The target was an antibiotic biosynthesis monooxygenase from Microbacterium, possibly a single domain of the protein.

Target sequence: MSELTGVGRFTFKDGQVEEFKRLSERCMQIVREQDTGTLQYDIFVSDDQSEAVVIERYRDSKAHTEHLEHIGPDLLNAVIATTATVEGWTLGNPTEEVRQKLADTEVRLLPTFLSLNGDA

Starting nanobody, numbered sequentially like the target: QVQLQESGGGLVQAGGSLRLSCAASRSLDRNFLVNWYRQPPGMQRELVATIIGNDITEYADSVKGRFTISRDRARNTVYLQMNSLKPEDTGVYYCNAIKVAVSASALKNYWGQGTQVTVSS

Folding the sequences together gives this model.
């Protein structure tokens, strides 16, 4: 029971959606070039460009940590700086170490109930 | 845990200047970004300025060129220098720090109590 899925819903500061997109392309390049345990990294933008949803799926808690190390705090902070609101969910069953880090945040942790492909 | 305390507000005539301070109870390292918001009387809170790290800054159009956000890491303090103040700048100014912990969706927001700024004509 080790796969983690992150879901984030973002709205943007005035005039910042194009910068969000540009920074997201940089994040995607890093995922393609450096991540080895990222199973899904999808970014969706509404037709009126007022919001985005990001879905990130990791093989395990270690892969999640490696992804964050590859992105780094400067790029991550730059992405967040373009946003007005963030709603977040972590889905799955993280290690105790990751669970403790999540507990210090406003993210909602929802453990797995059922999964078509099994609990990884 | 981080506590934020704003100071430096007050009454000032139009055209004047004020410097607001946001003192943090702990070091705000590079994993934090800091915003200043303001809430005009009877209106919604609005973003004024953002600082990322020590030197990347962004401003609302209404304050660009007049306000400057800066950071003194040694004092755990973020400043908002407000010049050429207008009556429209009147409101309660709030400091907001965001700690990015483990993902873009896993954040912690910290808010100060606010400091009143009143600009008379």

All structures and effects described here were computed, and none was confirmed by experiment.

The first mutant, V102E, ranked lower than the starting design. In the binder's CDR3, V102 had rested against target H64, L68, K101 and L102, with a backbone hydrogen bond to H64. The mutant could not be placed reliably on the target, but a charged carboxylate was probably a poor match for these largely nonpolar contacts.

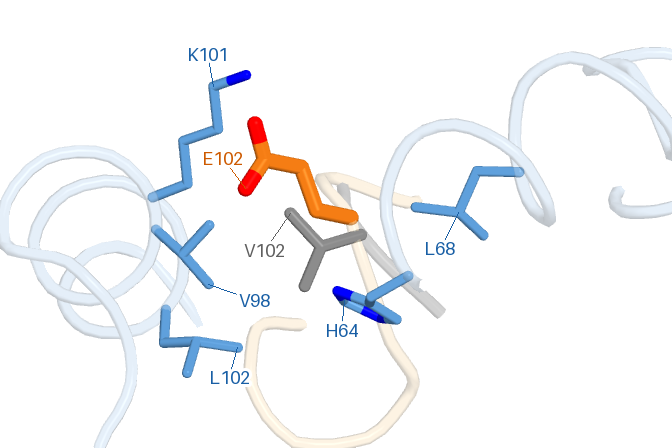
V102E overlaid on the earlier pose near target H64, L68, K101 and L102, with the old side chain gray, the new one orange and the target blue. The close-ups each come from a single predicted structure, whose polar contacts are dashed; the discussion ignores those that don't recur across predictions.

For L33G+S105A, the predicted effect was negative. L33 in CDR1 had lain against target helix residues N77, I80 and A81, whereas S105 in CDR3 only grazed the target's strands. No dependable pose emerged. Removing the leucine side chain may have left a gap, although the lost serine hydroxyl could also have mattered.

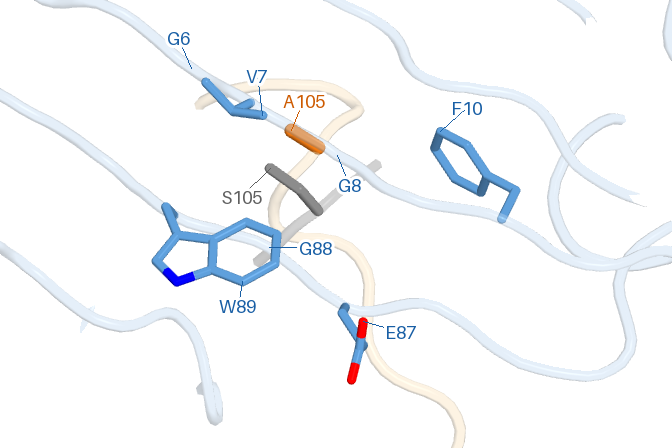
S105A beside target V7, G8, E87, G88 and W89.

L107V+N109D was predicted to be harmless, ranking about level with the starting design, which was retained. Binder L107 had contacted target I80 and V86 and formed a backbone-to-backbone hydrogen bond with E106, to which binder N109 also bonded. The changes shortened one side chain and put an acid near that glutamate, but the pose was too uncertain to show how either was accommodated.

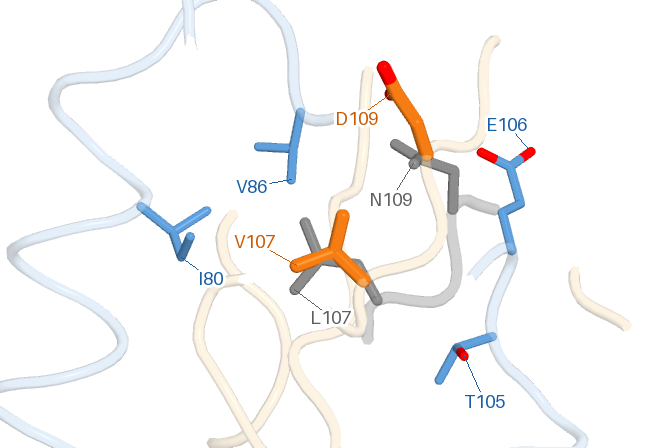
L107V+N109D with target I80, V86, T105 and E106.

S103K gave a poorer predicted binder. The CDR3 serine had only brushed target H64 and L68, and the lysine mutant had no reliable pose. A long, charged side chain may have been hard to fit beside this helix.

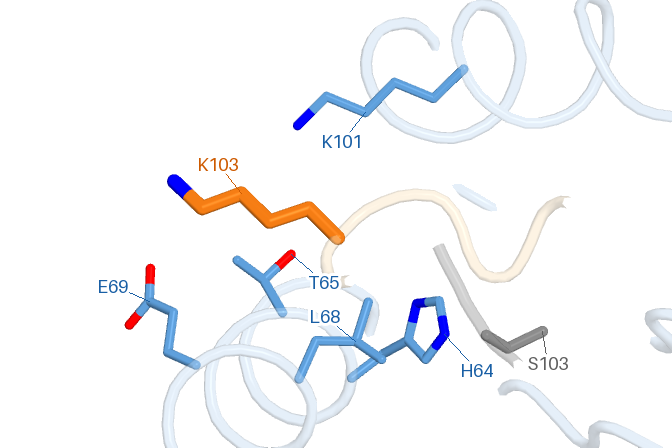
S103K overlaid on the earlier pose near target H64, L68 and K101.

N31W+L107I ranked far higher and became the working design. In CDR1, N31 had made only glancing contact with target P73 and N77, while the tryptophan lay against L68, G72 and P73. Binder I107 preserved the leucine's contacts with target I80 and V86 and its backbone bond to E106. The broad indole ring, covering a nonpolar patch, was the likelier source of the gain, but neither change was tested alone.

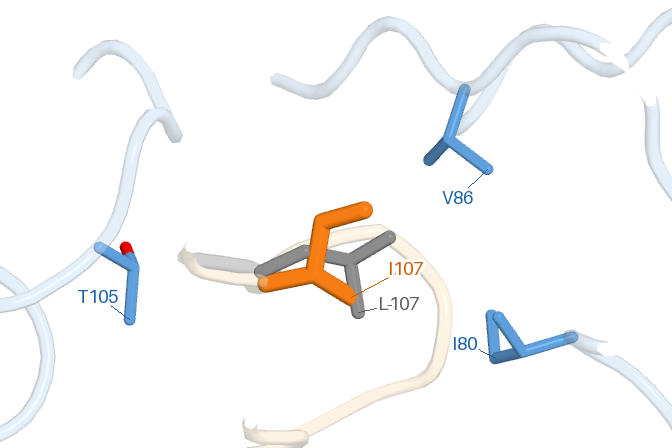
L107I next to target I80, V86 and T105.

W31N+V102F was predicted to be harmful. Restoring the asparagine gave up the ring's contacts with target L68, G72 and P73. Binder F102 kept the valine's interactions with target H64, K101 and L102 and added L68 and V98, while binder V100 gained contact with I80. These additions apparently did not make up for the tryptophan, though the phenylalanine may have carried its own cost.

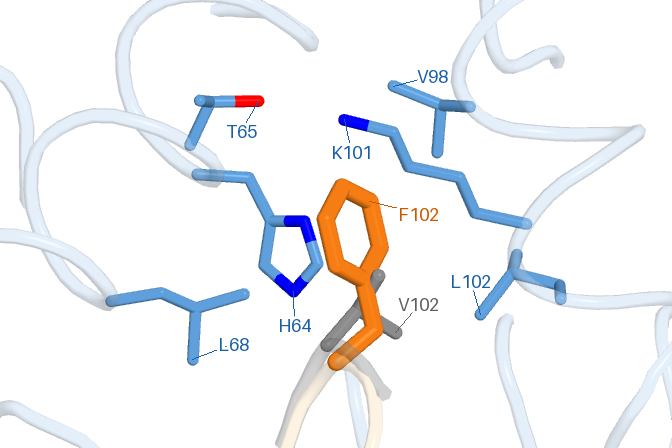
V102F among target H64, L68, V98, K101 and L102.

The predicted effect of W31Y+A104V was negative. The tyrosine reached target P73 but not L68 or G72. In CDR3, A104 had touched target F10, whereas the valine met E56 instead, and binder V100 gained contact with I80. Either the smaller ring or the exchange of an aromatic neighbor for an acidic one could have been responsible.

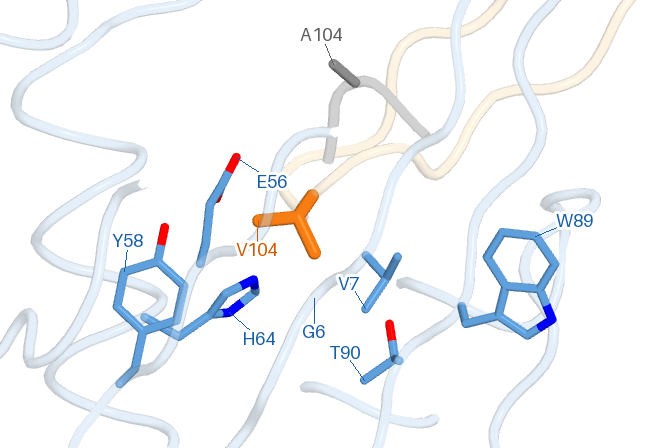
A104V near target E56, Y58 and H64, with the old binder overlaid on the new pose.

A104P alone ranked lower than the working design. The proline contacted target L76 in place of F10. Elsewhere, binder W31 gained contact with target L76, and binder K108 with T105. Proline restricts the backbone, and in this background it may have held the loop away from F10, at a cost the new contacts did not offset.

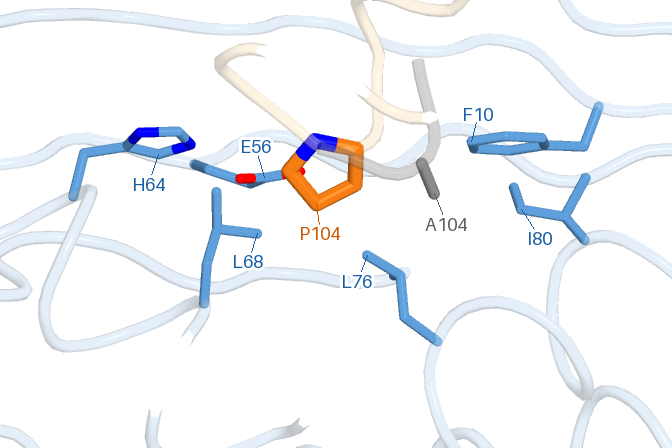
A104P with target F10, E56, L76 and I80.

I107K produced a poorer predicted binder. The lysine kept the contact with target V86 and the backbone bond to E106 but lost I80, although binder V100 now touched that residue. Binder N109 also lost its backbone hydrogen bond to E106. The nonpolar site between I80 and V86 seemed to suit a branched hydrocarbon better than a flexible, charged chain.

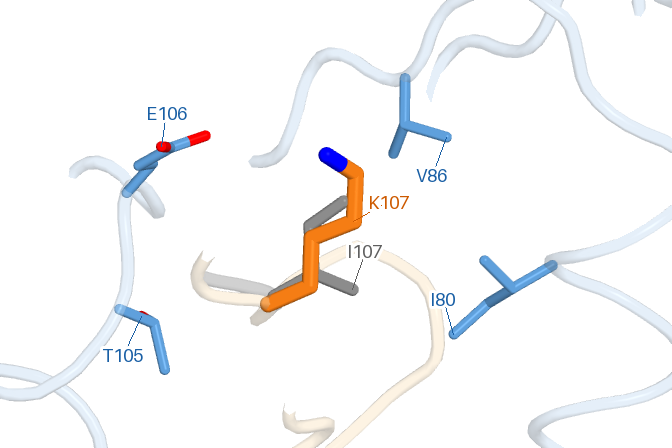
I107K beside target I80, V86 and E106.

With I52L+A104P, the predicted effect was strongly positive, and this mutant became the working design. In CDR2, I52 had pressed against target N77 and A78, whereas the leucine only skimmed N77, A78 and A81. Its binder neighbors engaged instead: G53 formed a backbone hydrogen bond to N77, and N54 met D74. The proline retained the alanine's contact with target F10 and added L76 and V79. Binder V100 gained I80, while V102 lost its backbone bond to H64.

Because A104P alone had ranked lower, I52L was needed for this gain, perhaps by letting both loops settle differently. Whether the leucine would have sufficed without the proline was not tested.

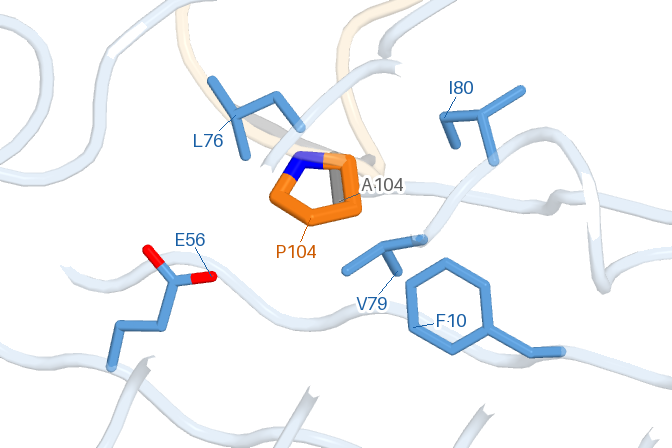
A104P among target F10, L76, V79 and I80.

G53P+P104E was predicted to be very harmful. Binder P53 touched target N77, but the glycine's backbone hydrogen bond was gone, consistent with proline's lack of an amide hydrogen. Binder E104 kept L76 and hydrogen-bonded to target Y41, yet lost F10 and V79 and sat close to the like charge of E56. Binder W31 also lost L68 and G72, and N54 lost D74. Charge repulsion and a distorted CDR2 were both plausible causes.

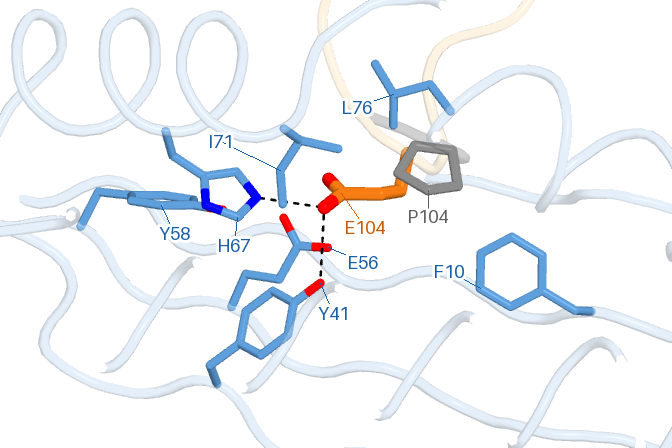
P104E with target F10, Y41, E56 and L76.

L52F+E58M ranked far lower. The phenylalanine made firmer contact with target N77 and A81 than the leucine had, and binder position 58 had no consistent target contact as either residue. Binder N109 lost a hydrogen bond to target E106. The bulky ring may have shifted the binder, but the contacts did not explain so large a drop.

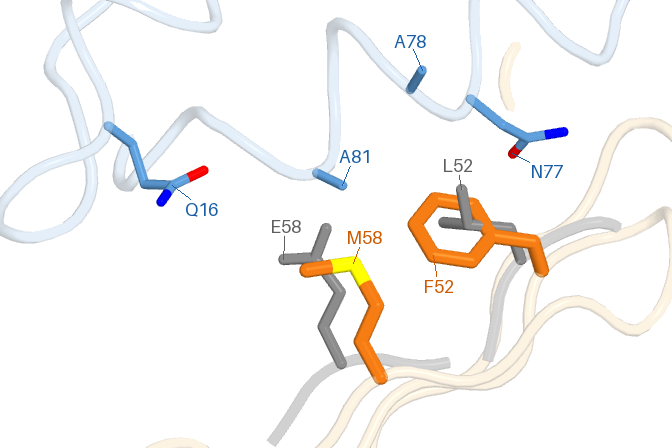
L52F+E58M with target N77, A78 and A81.

W31F+L52F was also a poorer predicted binder. F31 kept target P73 and L76 but fell short of L68 and G72, much as tyrosine had. Binder F52 again leaned on N77 and A81, and N109 again lost a hydrogen bond to E106. That recurrence suggested a disturbance from the ring at position 52, though its cost could not be separated from that of removing the tryptophan.

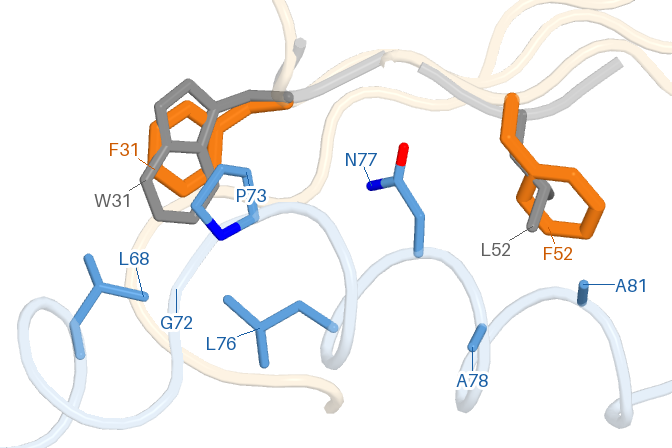
W31F+L52F with target L68, G72, P73, L76, N77 and A81.

For R30Y, the predicted effect was negative. The CDR1 arginine had touched target P73 and formed a salt bridge with D74. Tyrosine kept P73 and made a backbone hydrogen bond to N77, but offered no charge to the aspartate. A neutral ring was presumably less suited than a flexible, basic side chain to this acidic spot.

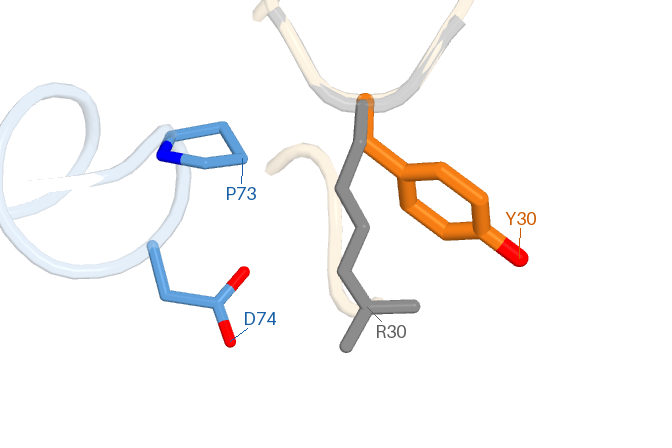
R30Y beside target P73 and D74.

L33Y ranked lower than the working design. The tyrosine retained the leucine's contacts with target N77 and I80 and added A81. However, binder I98 lost contact with I80, and N109 lost a hydrogen bond to E106. The larger side chain may have displaced CDR3, so that a local gain cost contacts elsewhere.

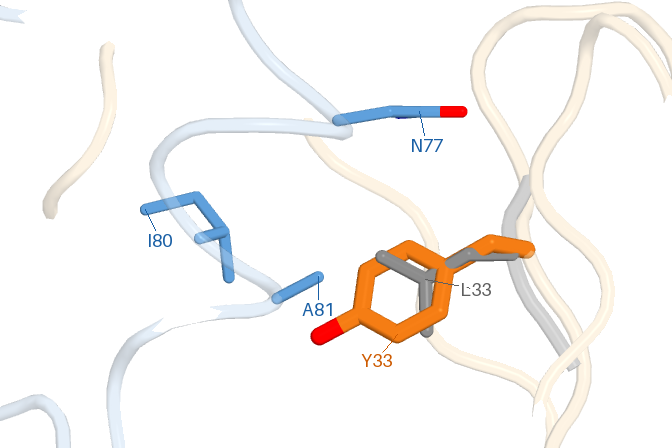
L33Y against target N77, I80 and A81.

K108I was predicted to be helpful and was carried forward in the working design. Both side chains contacted target T105, and the differences lay elsewhere in CDR3. Binder A101 gained target L68, S103 a hydrogen bond to T90, and P104 a contact with L4. Meanwhile, binder I98 lost I80, K99 lost its salt bridge with target D104, and V102 lost H64. The β-branched isoleucine may have favored a different loop arrangement that fitted better overall.

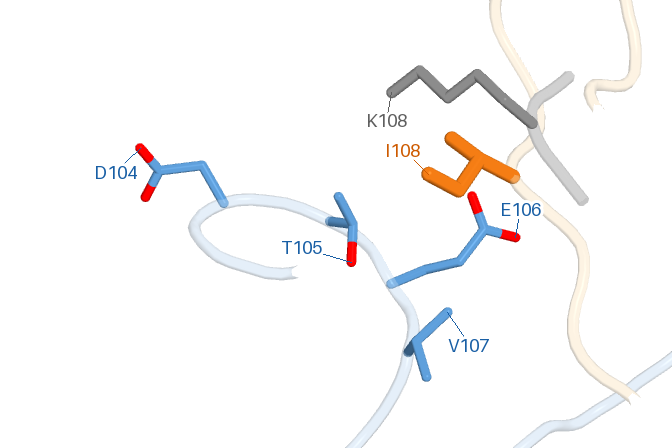
K108I near target D104, T105, E106 and V107.

R30K had an essentially neutral predicted effect, and the arginine was kept. Lysine preserved the contact with target P73 and the backbone hydrogen bond to N77, but not the salt bridge with D74. That bridge therefore seemed dispensable here. The earlier result with tyrosine may have reflected ring shape or the absence of a nearby positive charge.

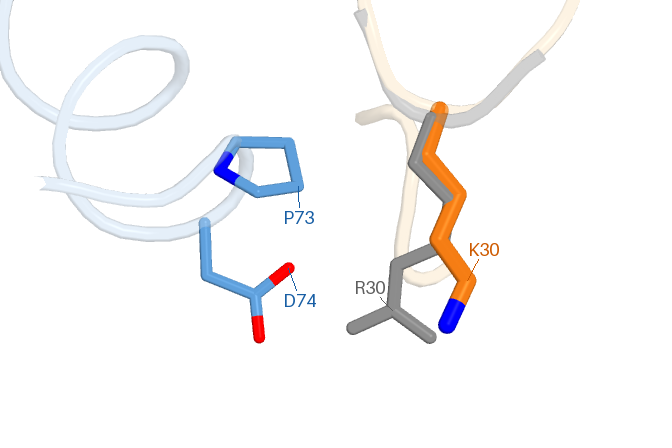
R30K beside target P73 and D74.

The best design carried N31W+I52L+A104P+L107I+K108I. It ranked far higher than the starting nanobody and had a confidently predicted interface.

Final sequence: QVQLQESGGGLVQAGGSLRLSCAASRSLDRWFLVNWYRQPPGMQRELVATILGNDITEYADSVKGRFTISRDRARNTVYLQMNSLKPEDTGVYYCNAIKVAVSPSAIINYWGQGTQVTVSS

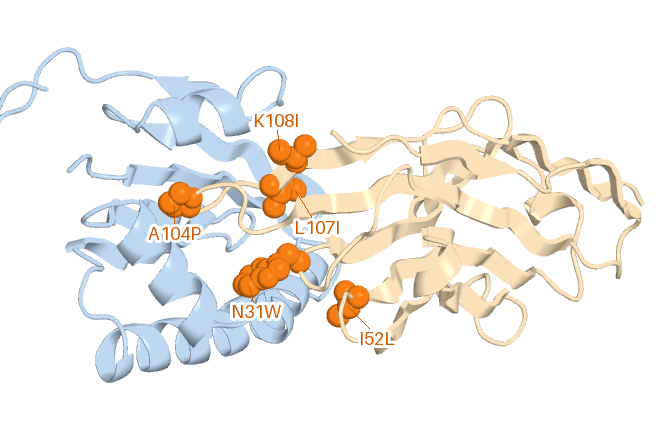
The final complex, with the target pale blue, the binder pale orange and the side chains that differ from the start shown as orange spheres.

Overall, the predictions favored nonpolar coverage of the target's helical surface from L68 to I80. The best design placed a tryptophan at binder position 31 over L68, G72, P73 and L76, a leucine at 33 against N77 and I80, and a basic residue at 30 near P73 and D74. In CDR3, V100 and A101 extended this cover, I107 met target I80 and V86, and isoleucine was preferred to lysine at 108, beside T105. Proline at 104 was favored in the company of leucine at 52 and finally lay against target L4, E56, Y58 and H64. Hydrogen bonds from binder S103 to T90, S105 to E56 and N109 to E106 completed the CDR3 interface.

The predictions disfavored glutamate at binder position 102, lysine at 103 or 107, and tyrosine at 30 or 33. Smaller residues at 31, phenylalanine at 52, glycine at 33, proline at 53 and an acid at 104 near target E56 also appeared only in lower-ranking mutants, although always alongside another change. Added bulk was best avoided where it cost contacts elsewhere in the interface.